The target is an OmpR/PhoB-type domain-containing protein from Pseudoalteromonas, and the sequence shown may be just one domain of it. Its site is a surface of β-strands bordered by loops and a helix.

Target sequence: MNTVAANSSDNAMELNKGFIFYHGEDYILSENQEVVKLEPLASKALLYLIEHSERAVSVEELLVKVWGSKFKSMKVVNRCVCLARKALADDMRNPKFIKTIPKRGYKFVGHCMIKNHYLELTAH

Starting design, a 67-residue minibinder: PPTPAELREKLRAALEEAAKENPAYQPLAENISDEDVKIYARGVRQGVPIYIILHLLFRRFLRRLNQ

Backbone model:
């Protein structure tokens, strides 16, 4: 019956009160009137980091989970993190969203509140 | 290219349609600012899905109400 709402990728995530991540559409919306399209793999990498924010995520894990193969260059992961940081106006020296953990990988260190598209954002 | 007045009317129509599903959009549809029209036009030109544009405008509207 409820096939219309079956795609959980339609949910939006509010990040640090200043950004909305539409991971189903690969867009980031900021308070500064900017809408930034993320490359699909950068969007998937960002989502994966947010979903596992309790720990650092290794480059190998990101390769497996986002690219489907640990045999890709780590450079593709680093580029996707760079793109995600740019879309979030993040500074790797003083990270508000994505922290590099030397020799371990990356960790999402922001705050995330899951929101439905526009219908749930106006309630409560 | 459409004029600002034409863009405003297209935006109003889109917000009124959204308000049928979520009435919270109706006050925005009745209080469209010049900046709202500029944001709408830029988003449409860039191919942004309309519901994301409306969401941006709604969040900006709520901030205007709260100062």
């Amino acid at each position: 019956m409820n096939t219309v709402a079956a795609n959980s990728s339609d949910n939006a995530m509010e990040l640090n009160k200043g950004f909305i991540f539409y991971h189903g559409e690969d867009y980031i919306l900021s308070e500064n009137q900017e809408v930034v399209k993320l490359e699909p793999l950068a969007s998937k990498a960002l989502l994966y980091l947010i979903e596992h924010s309790e720990r650092a995520v290794s480059v190998e894990e990101l390769l497996v989970k986002v690219w489907g193969s640990k045999f890709k260059s780590m450079k593709v992961v680093n580029r996707c993190v760079c793109l995600a940081r740019k879309a979030l106006a993040d500074d790797m020296r003083n990270p508000k969203f994505i922290k590099t953990i030397p020799k371990r990988g990356y960790k999402f260190v922001g705050h995330c509140m899951i929101k439905n598209h526009y219908l749930e954002l106006t309630a409560h | 290219p459409p004029t600002p007045a034409e863009l405003r009317e297209k935006l109003r129509a889109a917000l009124e349609e959204a308000a049928k599903e979520n009435p919270a959009y109706q006050p925005l549809a009745e209080n469209i600012s010049d900046e709202d029209v500029k944001i709408y036009a830029r988003g449409v030109r860039q191919g942004v899905p309309i519901y994301i544009i409306l969401h941006l405008l709604f969040r900006r509207f709520l901030r205007r109400l709260n100062q």

The binder initially meets the target mainly through helix 4 and the preceding loop, which cover target Y22, E25, Y27, L29, Q33 and V35. All structures and outcomes here are computed, so each verdict comes from a prediction rather than an assay. Every edit is made on the binder, and each variant is compared with the running best.

## Variant 1

If H55E+R63D were made, binding would probably be improved. In helix 4, H55 hydrogen-bonds to target Y22 and touches L121, whereas E55 lies against target I20 and L29. R63 only grazes target E31, but D63 hydrogen-bonds to Q33. The binder repositions, and its R59 gains a hydrogen bond to the backbone of target G18. The new polar contacts may explain the gain. Both edits are carried forward.

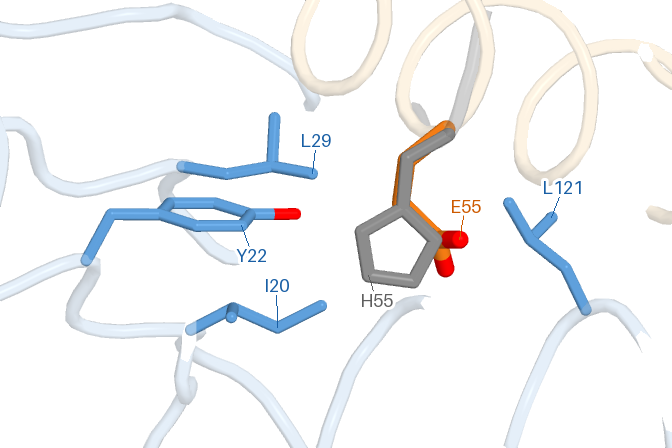
H55E beside target I20, Y22, L29 and L121, with the old side chain gray, the new one orange and target residues blue. In every panel, a dashed line is a polar contact in that particular model; some don't hold up in repeat predictions, and the text doesn't count them.

## Variant 2

With E21K+R59N in place, predicted binding is weaker than for the running best. K21 gives helix 1 a new contact with target L119. The short N59, however, loses arginine's hydrogen bond to target G18 and scarcely reaches I20 and L29. That lost reach plausibly outweighs the gains, which include a hydrogen bond from binder E55 to target Y22.

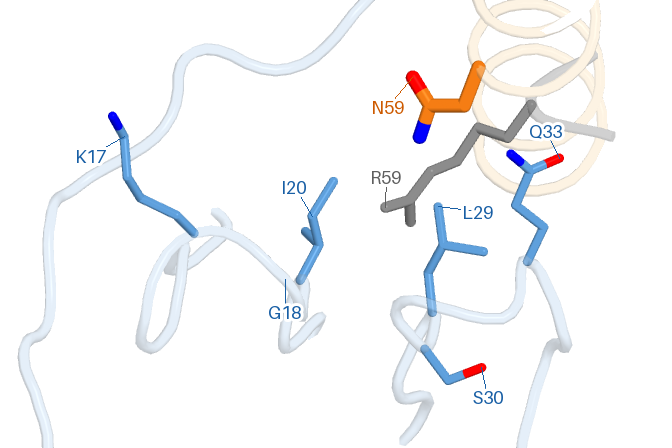
R59N near target G18, I20, L29 and Q33.

## Variant 3

Computed affinity following Q46W+I52F decreases sharply. Q46, in helix 3, only brushes target Y27, while I52, in helix 4, nestles among target Y22, Y27 and V35. The variant cannot be placed reliably, so its contacts are unknown. An aromatic ring may overfill the space at 52, although the tryptophan could also be responsible.

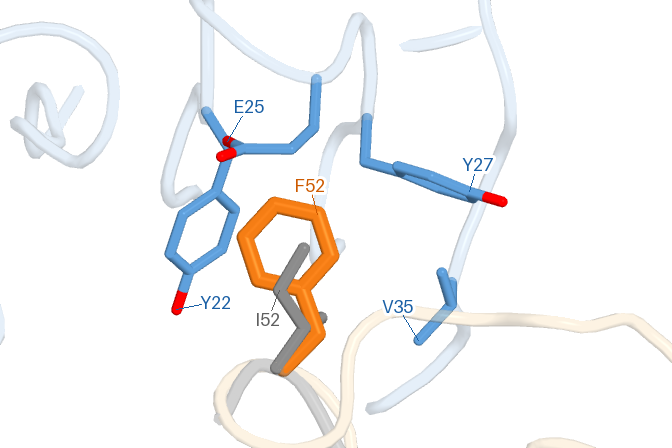
I52F, laid onto the earlier design's pose, among target Y22, E25, Y27 and V35.

## Variant 4

Modelled binding after A24D+V48L is weaker. A24, in helix 2, has no lasting target contact, and the loop residue V48 rests on target Y27 and V35. No dependable binding arrangement emerges. Leucine may fit this patch less well than compact valine, or aspartate may disturb the binder's helix.

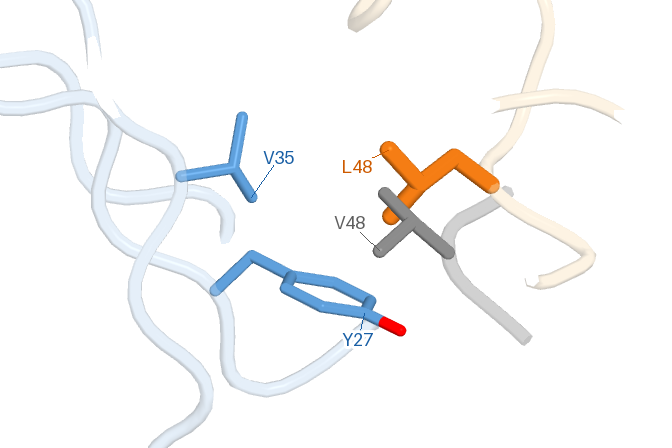
V48L beside target Y27 and V35.

## Variant 5

Against the running best, G43Y+L56A likely wins on binding by a wide margin. Glycine 43 in helix 3 offers the target no steady contact, but tyrosine lies against target V35 and hydrogen-bonds to its backbone. In helix 4, A56 keeps leucine's contact with target L29 and gives up Q33.

The binder settles differently, with its I52 reaching target E25 and its R59 forming a salt bridge with target E14. A new anchor and reduced bulk may together allow a closer fit. Both edits are carried forward.

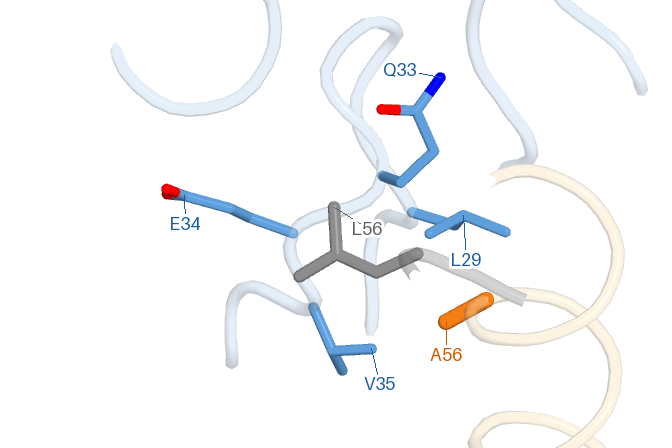
L56A near target L29, Q33, E34 and V35.

## Variant 6

If E17Q+I52V were made, binding would probably be compromised. Q17, in helix 1, gains only a glancing contact with target M1. Valine, one carbon shorter than isoleucine, keeps target Y22 and V35 but loses E25 and Y27 as the binder moves. Underfilling this largely aromatic patch is the likelier cause.

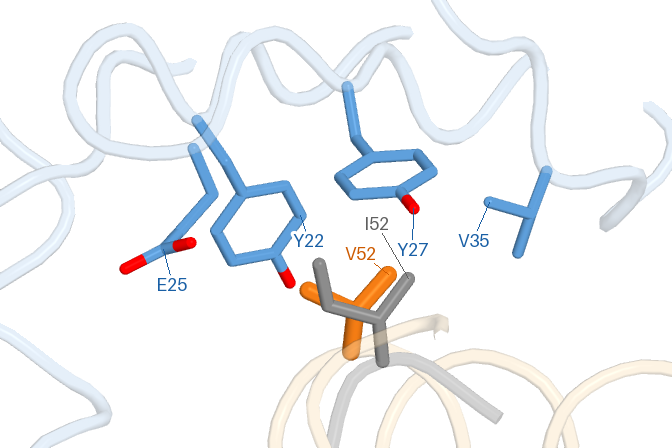
I52V among target Y22, E25, Y27 and V35.

## Variant 7

With Y51P+I52V in place, predicted binding is much weaker. Y51, in helix 4, contacts target S8 and Y22 and hydrogen-bonds to E25. Proline gives up all three and meets target Y118 in an altered orientation, while V52 again loses E25 and Y27. The larger drop than in variant 6 suggests an added cost from proline, which has neither an aromatic ring nor a backbone NH.

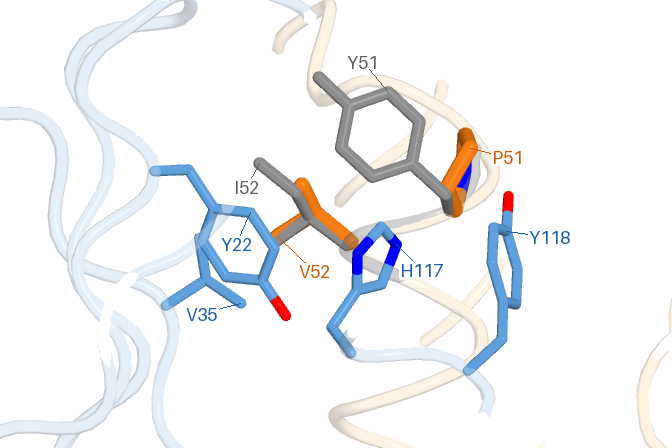
Y51P+I52V near target Y22, V35, H117 and Y118, with the old binder laid onto the new pose.

## Variant 8

Computed affinity following Y51N+A56N falls steeply. The edits replace the ring over target Y22 and the methyl group against target L29 with polar amides, and the model finds no convincing placement. Asparagine is costly to bury without hydrogen-bond partners and is a poor helix former, either of which could matter here.

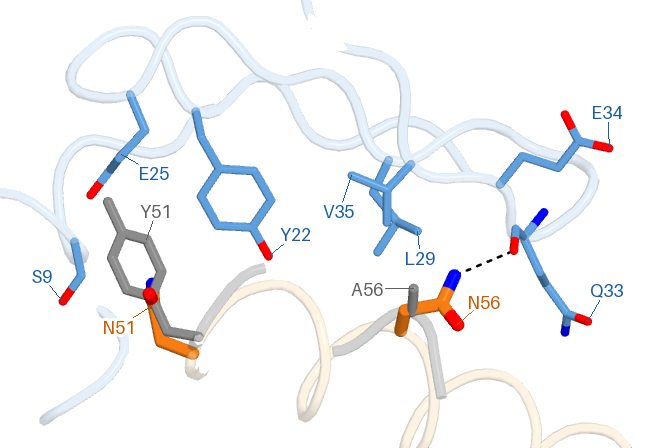
Y51N+A56N near target S9, Y22, E25, L29, Q33 and V35.

## Variant 9

Modelled binding after E21D+G47K is about the same. Neither acid at binder position 21 holds a target contact, and lysine at loop position 47 only skims target Y27, as glycine does. Both positions appear peripheral enough to tolerate these edits. The running best is unchanged.

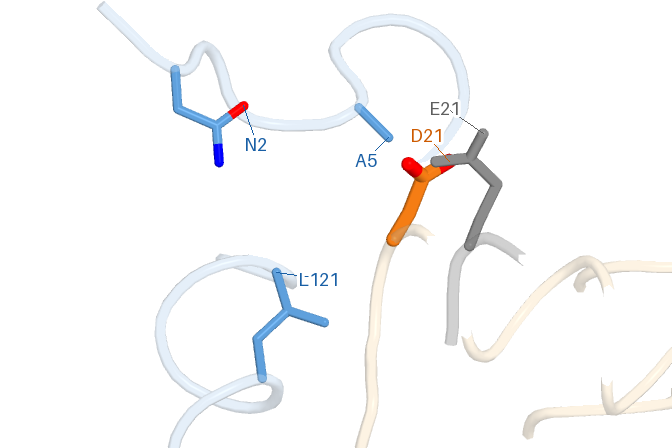
E21D with target N2, A5 and L121.

## Variant 10

Against the running best, Q46F+E55P likely loses heavily on binding. Q46 lies at the fringe near target Y27, while E55 rests on target I20 and L29. The resulting complex is too uncertain to interpret. Proline within helix 4 probably distorts the main binding element, although an aromatic residue at 46 also accompanies the large drop in variant 3.

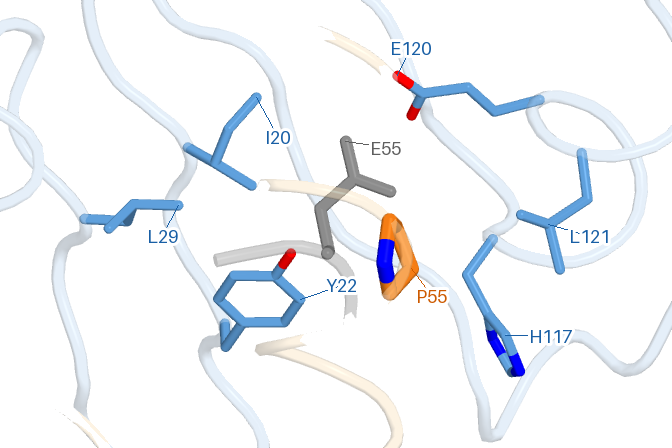
E55P near target I20, Y22, L29 and L121.

## Variant 11

If G47V+Y51L were made, binding would probably be compromised. V47 remains marginal to target Y27. L51 loses tyrosine's contacts with target S8, Y22 and E25, and only grazes L119 in the displaced complex. Hydrophobicity alone seems insufficient at 51, though valine might also strain a loop that held glycine.

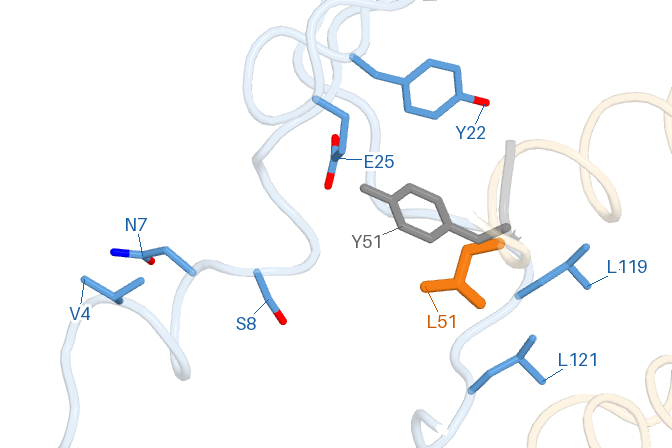
Y51L with target S8, Y22, E25 and L119.

## Variant 12

With Y43K+Y51P in place, predicted binding is far weaker. K43 makes only fleeting contact with target E34 and V35, so its positive charge does not replace tyrosine's packing and backbone hydrogen bond. The binder shifts, and P51 again meets target Y118 instead of Y22. Removing both aromatic anchors plausibly explains the size of the loss.

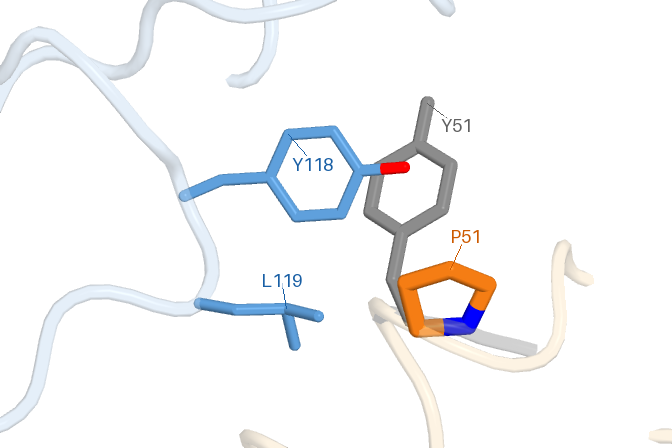
Y51P near target Y118 and L119, with the old binder laid onto the new pose.

## Variant 13

Computed affinity following Y43V+G47V decreases greatly. Position 47 has little contact to lose, but valine at 43 lacks the length and hydroxyl with which tyrosine engages target V35. The binder's position becomes uncertain. G47V also appears in the milder loss of variant 11, which points toward position 43 without isolating it.

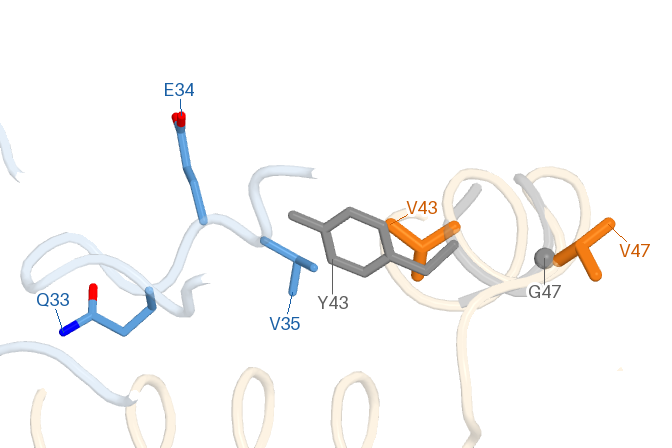
Y43V+G47V, laid onto the earlier design's pose, near target Q33, E34 and V35.

## Variant 14

Modelled binding after E55W+R60T is much weaker. W55 keeps target I20 but exchanges L29 for Y118 and L121, and T60 largely loses arginine's contact with target Q33. As the binder moves, its R59 loses both target I20 and the salt bridge to E14, and its D63 loses the hydrogen bond to target Q33. New hydrophobic contacts apparently cannot repay the disruption along helix 4.

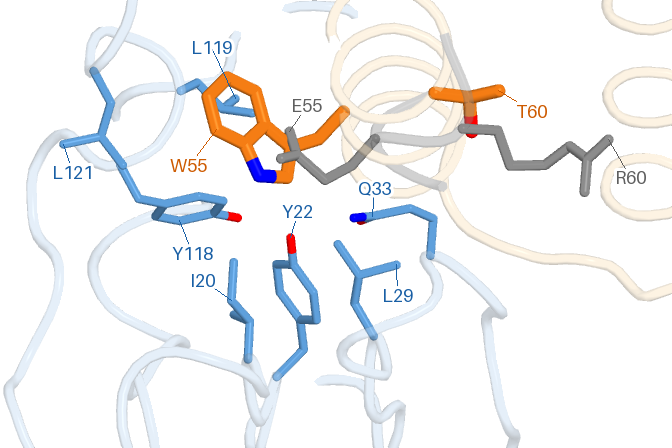
E55W+R60T near target I20, L29, Q33, Y118 and L121.

## Variant 15

Against the running best, Y43F+Y51N likely loses on binding. F43 still lies against target V35 but has no hydroxyl to bond to its backbone. N51 only brushes target S8, Y22 and E25, and binder I52 loses contact with target V35. Either the missing hydrogen bond at 43 or the missing ring at 51 could account for the decline.

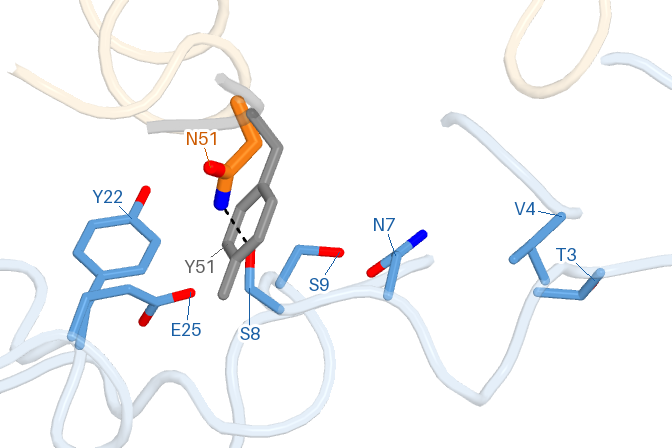
Y51N near target S8, S9, Y22 and E25.

## Variant 16

If E21V+A56L were made, binding would probably be compromised. V21 makes only a faint contact with target E120. Restoring L56 recovers target Q33 alongside L29, but the binder shifts. Because position 21 is peripheral, this suggests that a small residue at 56 seats the helix better and contributes to the gain in variant 5.

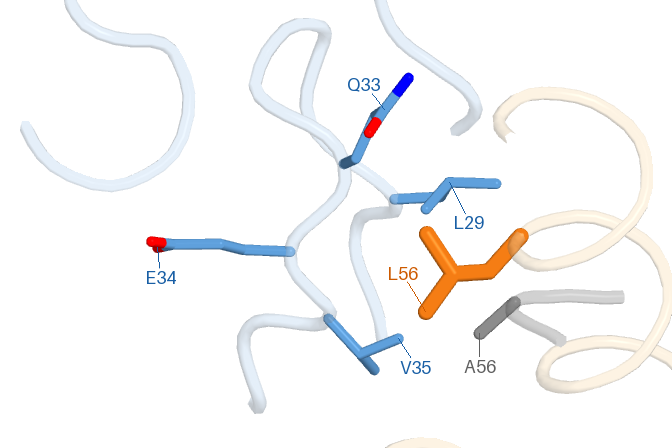
A56L near target L29, Q33, E34 and V35.

## Variant 17

With Y51F+L62R in place, predicted binding is stronger than for the running best. F51 gives up the hydrogen bond to target E25 but still lies against it, keeps S8 and Y22, and adds S9 as the binder adjusts. In helix 4, R62 just reaches target H124, where leucine has no steady contact. The ring at 51 thus seems to matter more than its hydroxyl, although the gain cannot be assigned to either edit alone. Both are kept.

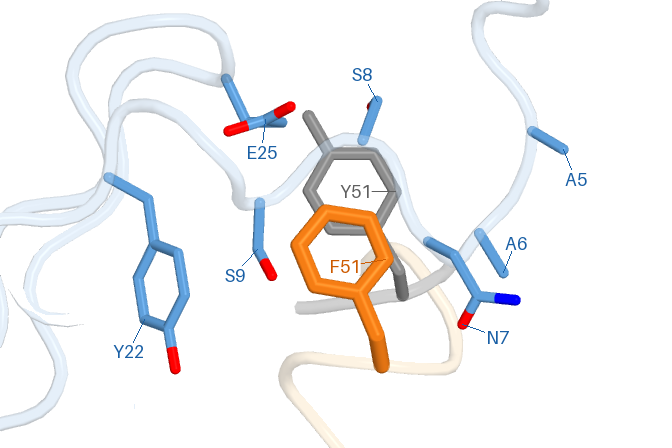
Y51F near target S8, S9, Y22 and E25.

## What the target asks of a binder

The best design overall is variant 17, which carries G43Y+Y51F+H55E+L56A+L62R+R63D. It has a confidently modelled interface and is predicted to bind far better than the starting design.

Final design: PPTPAELREKLRAALEEAAKENPAYQPLAENISDEDVKIYARYVRQGVPIFIILEALFRRFRDRLNQ

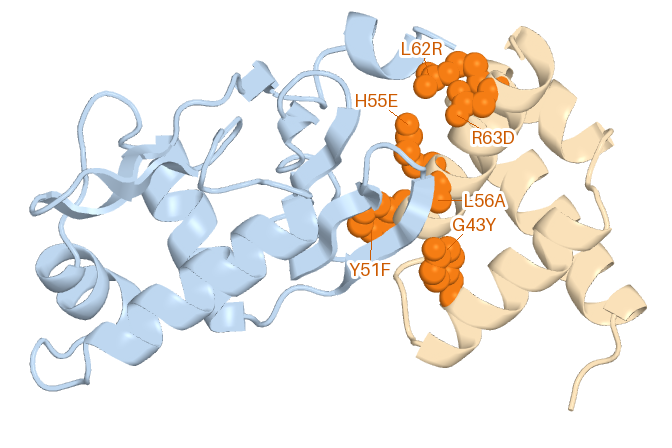
The final complex, with the target pale blue, the binder pale orange and side chains that differ from the start as orange spheres.

The predictions favor a closely fitted hydrophobic core over target Y22, Y27, L29 and V35. On the binder, this means an aromatic ring at 51, isoleucine at 52, compact valine at 48 and a small residue such as alanine at 56. Tyrosine suits position 43, where it covers target V35 and, in the final complex, hydrogen-bonds to both that residue's backbone and E34.

Around the core, the predictions favor charged side chains that can reach their partners. In the final design, binder R42, E55 and R59 form salt bridges with target E34, K115 and E14 respectively, although R59 also lies near the like charge of K115. Binder R60 rests against target Q33, and D63 hydrogen-bonds to it.

They disfavor proline in helix 4, non-aromatic residues at 43 or 51, a smaller or larger residue at 52, extra bulk at 55 or 56, and shortening R59 or R60. Since every variant combines two edits, these preferences are inferences, firmest where the same pattern recurs.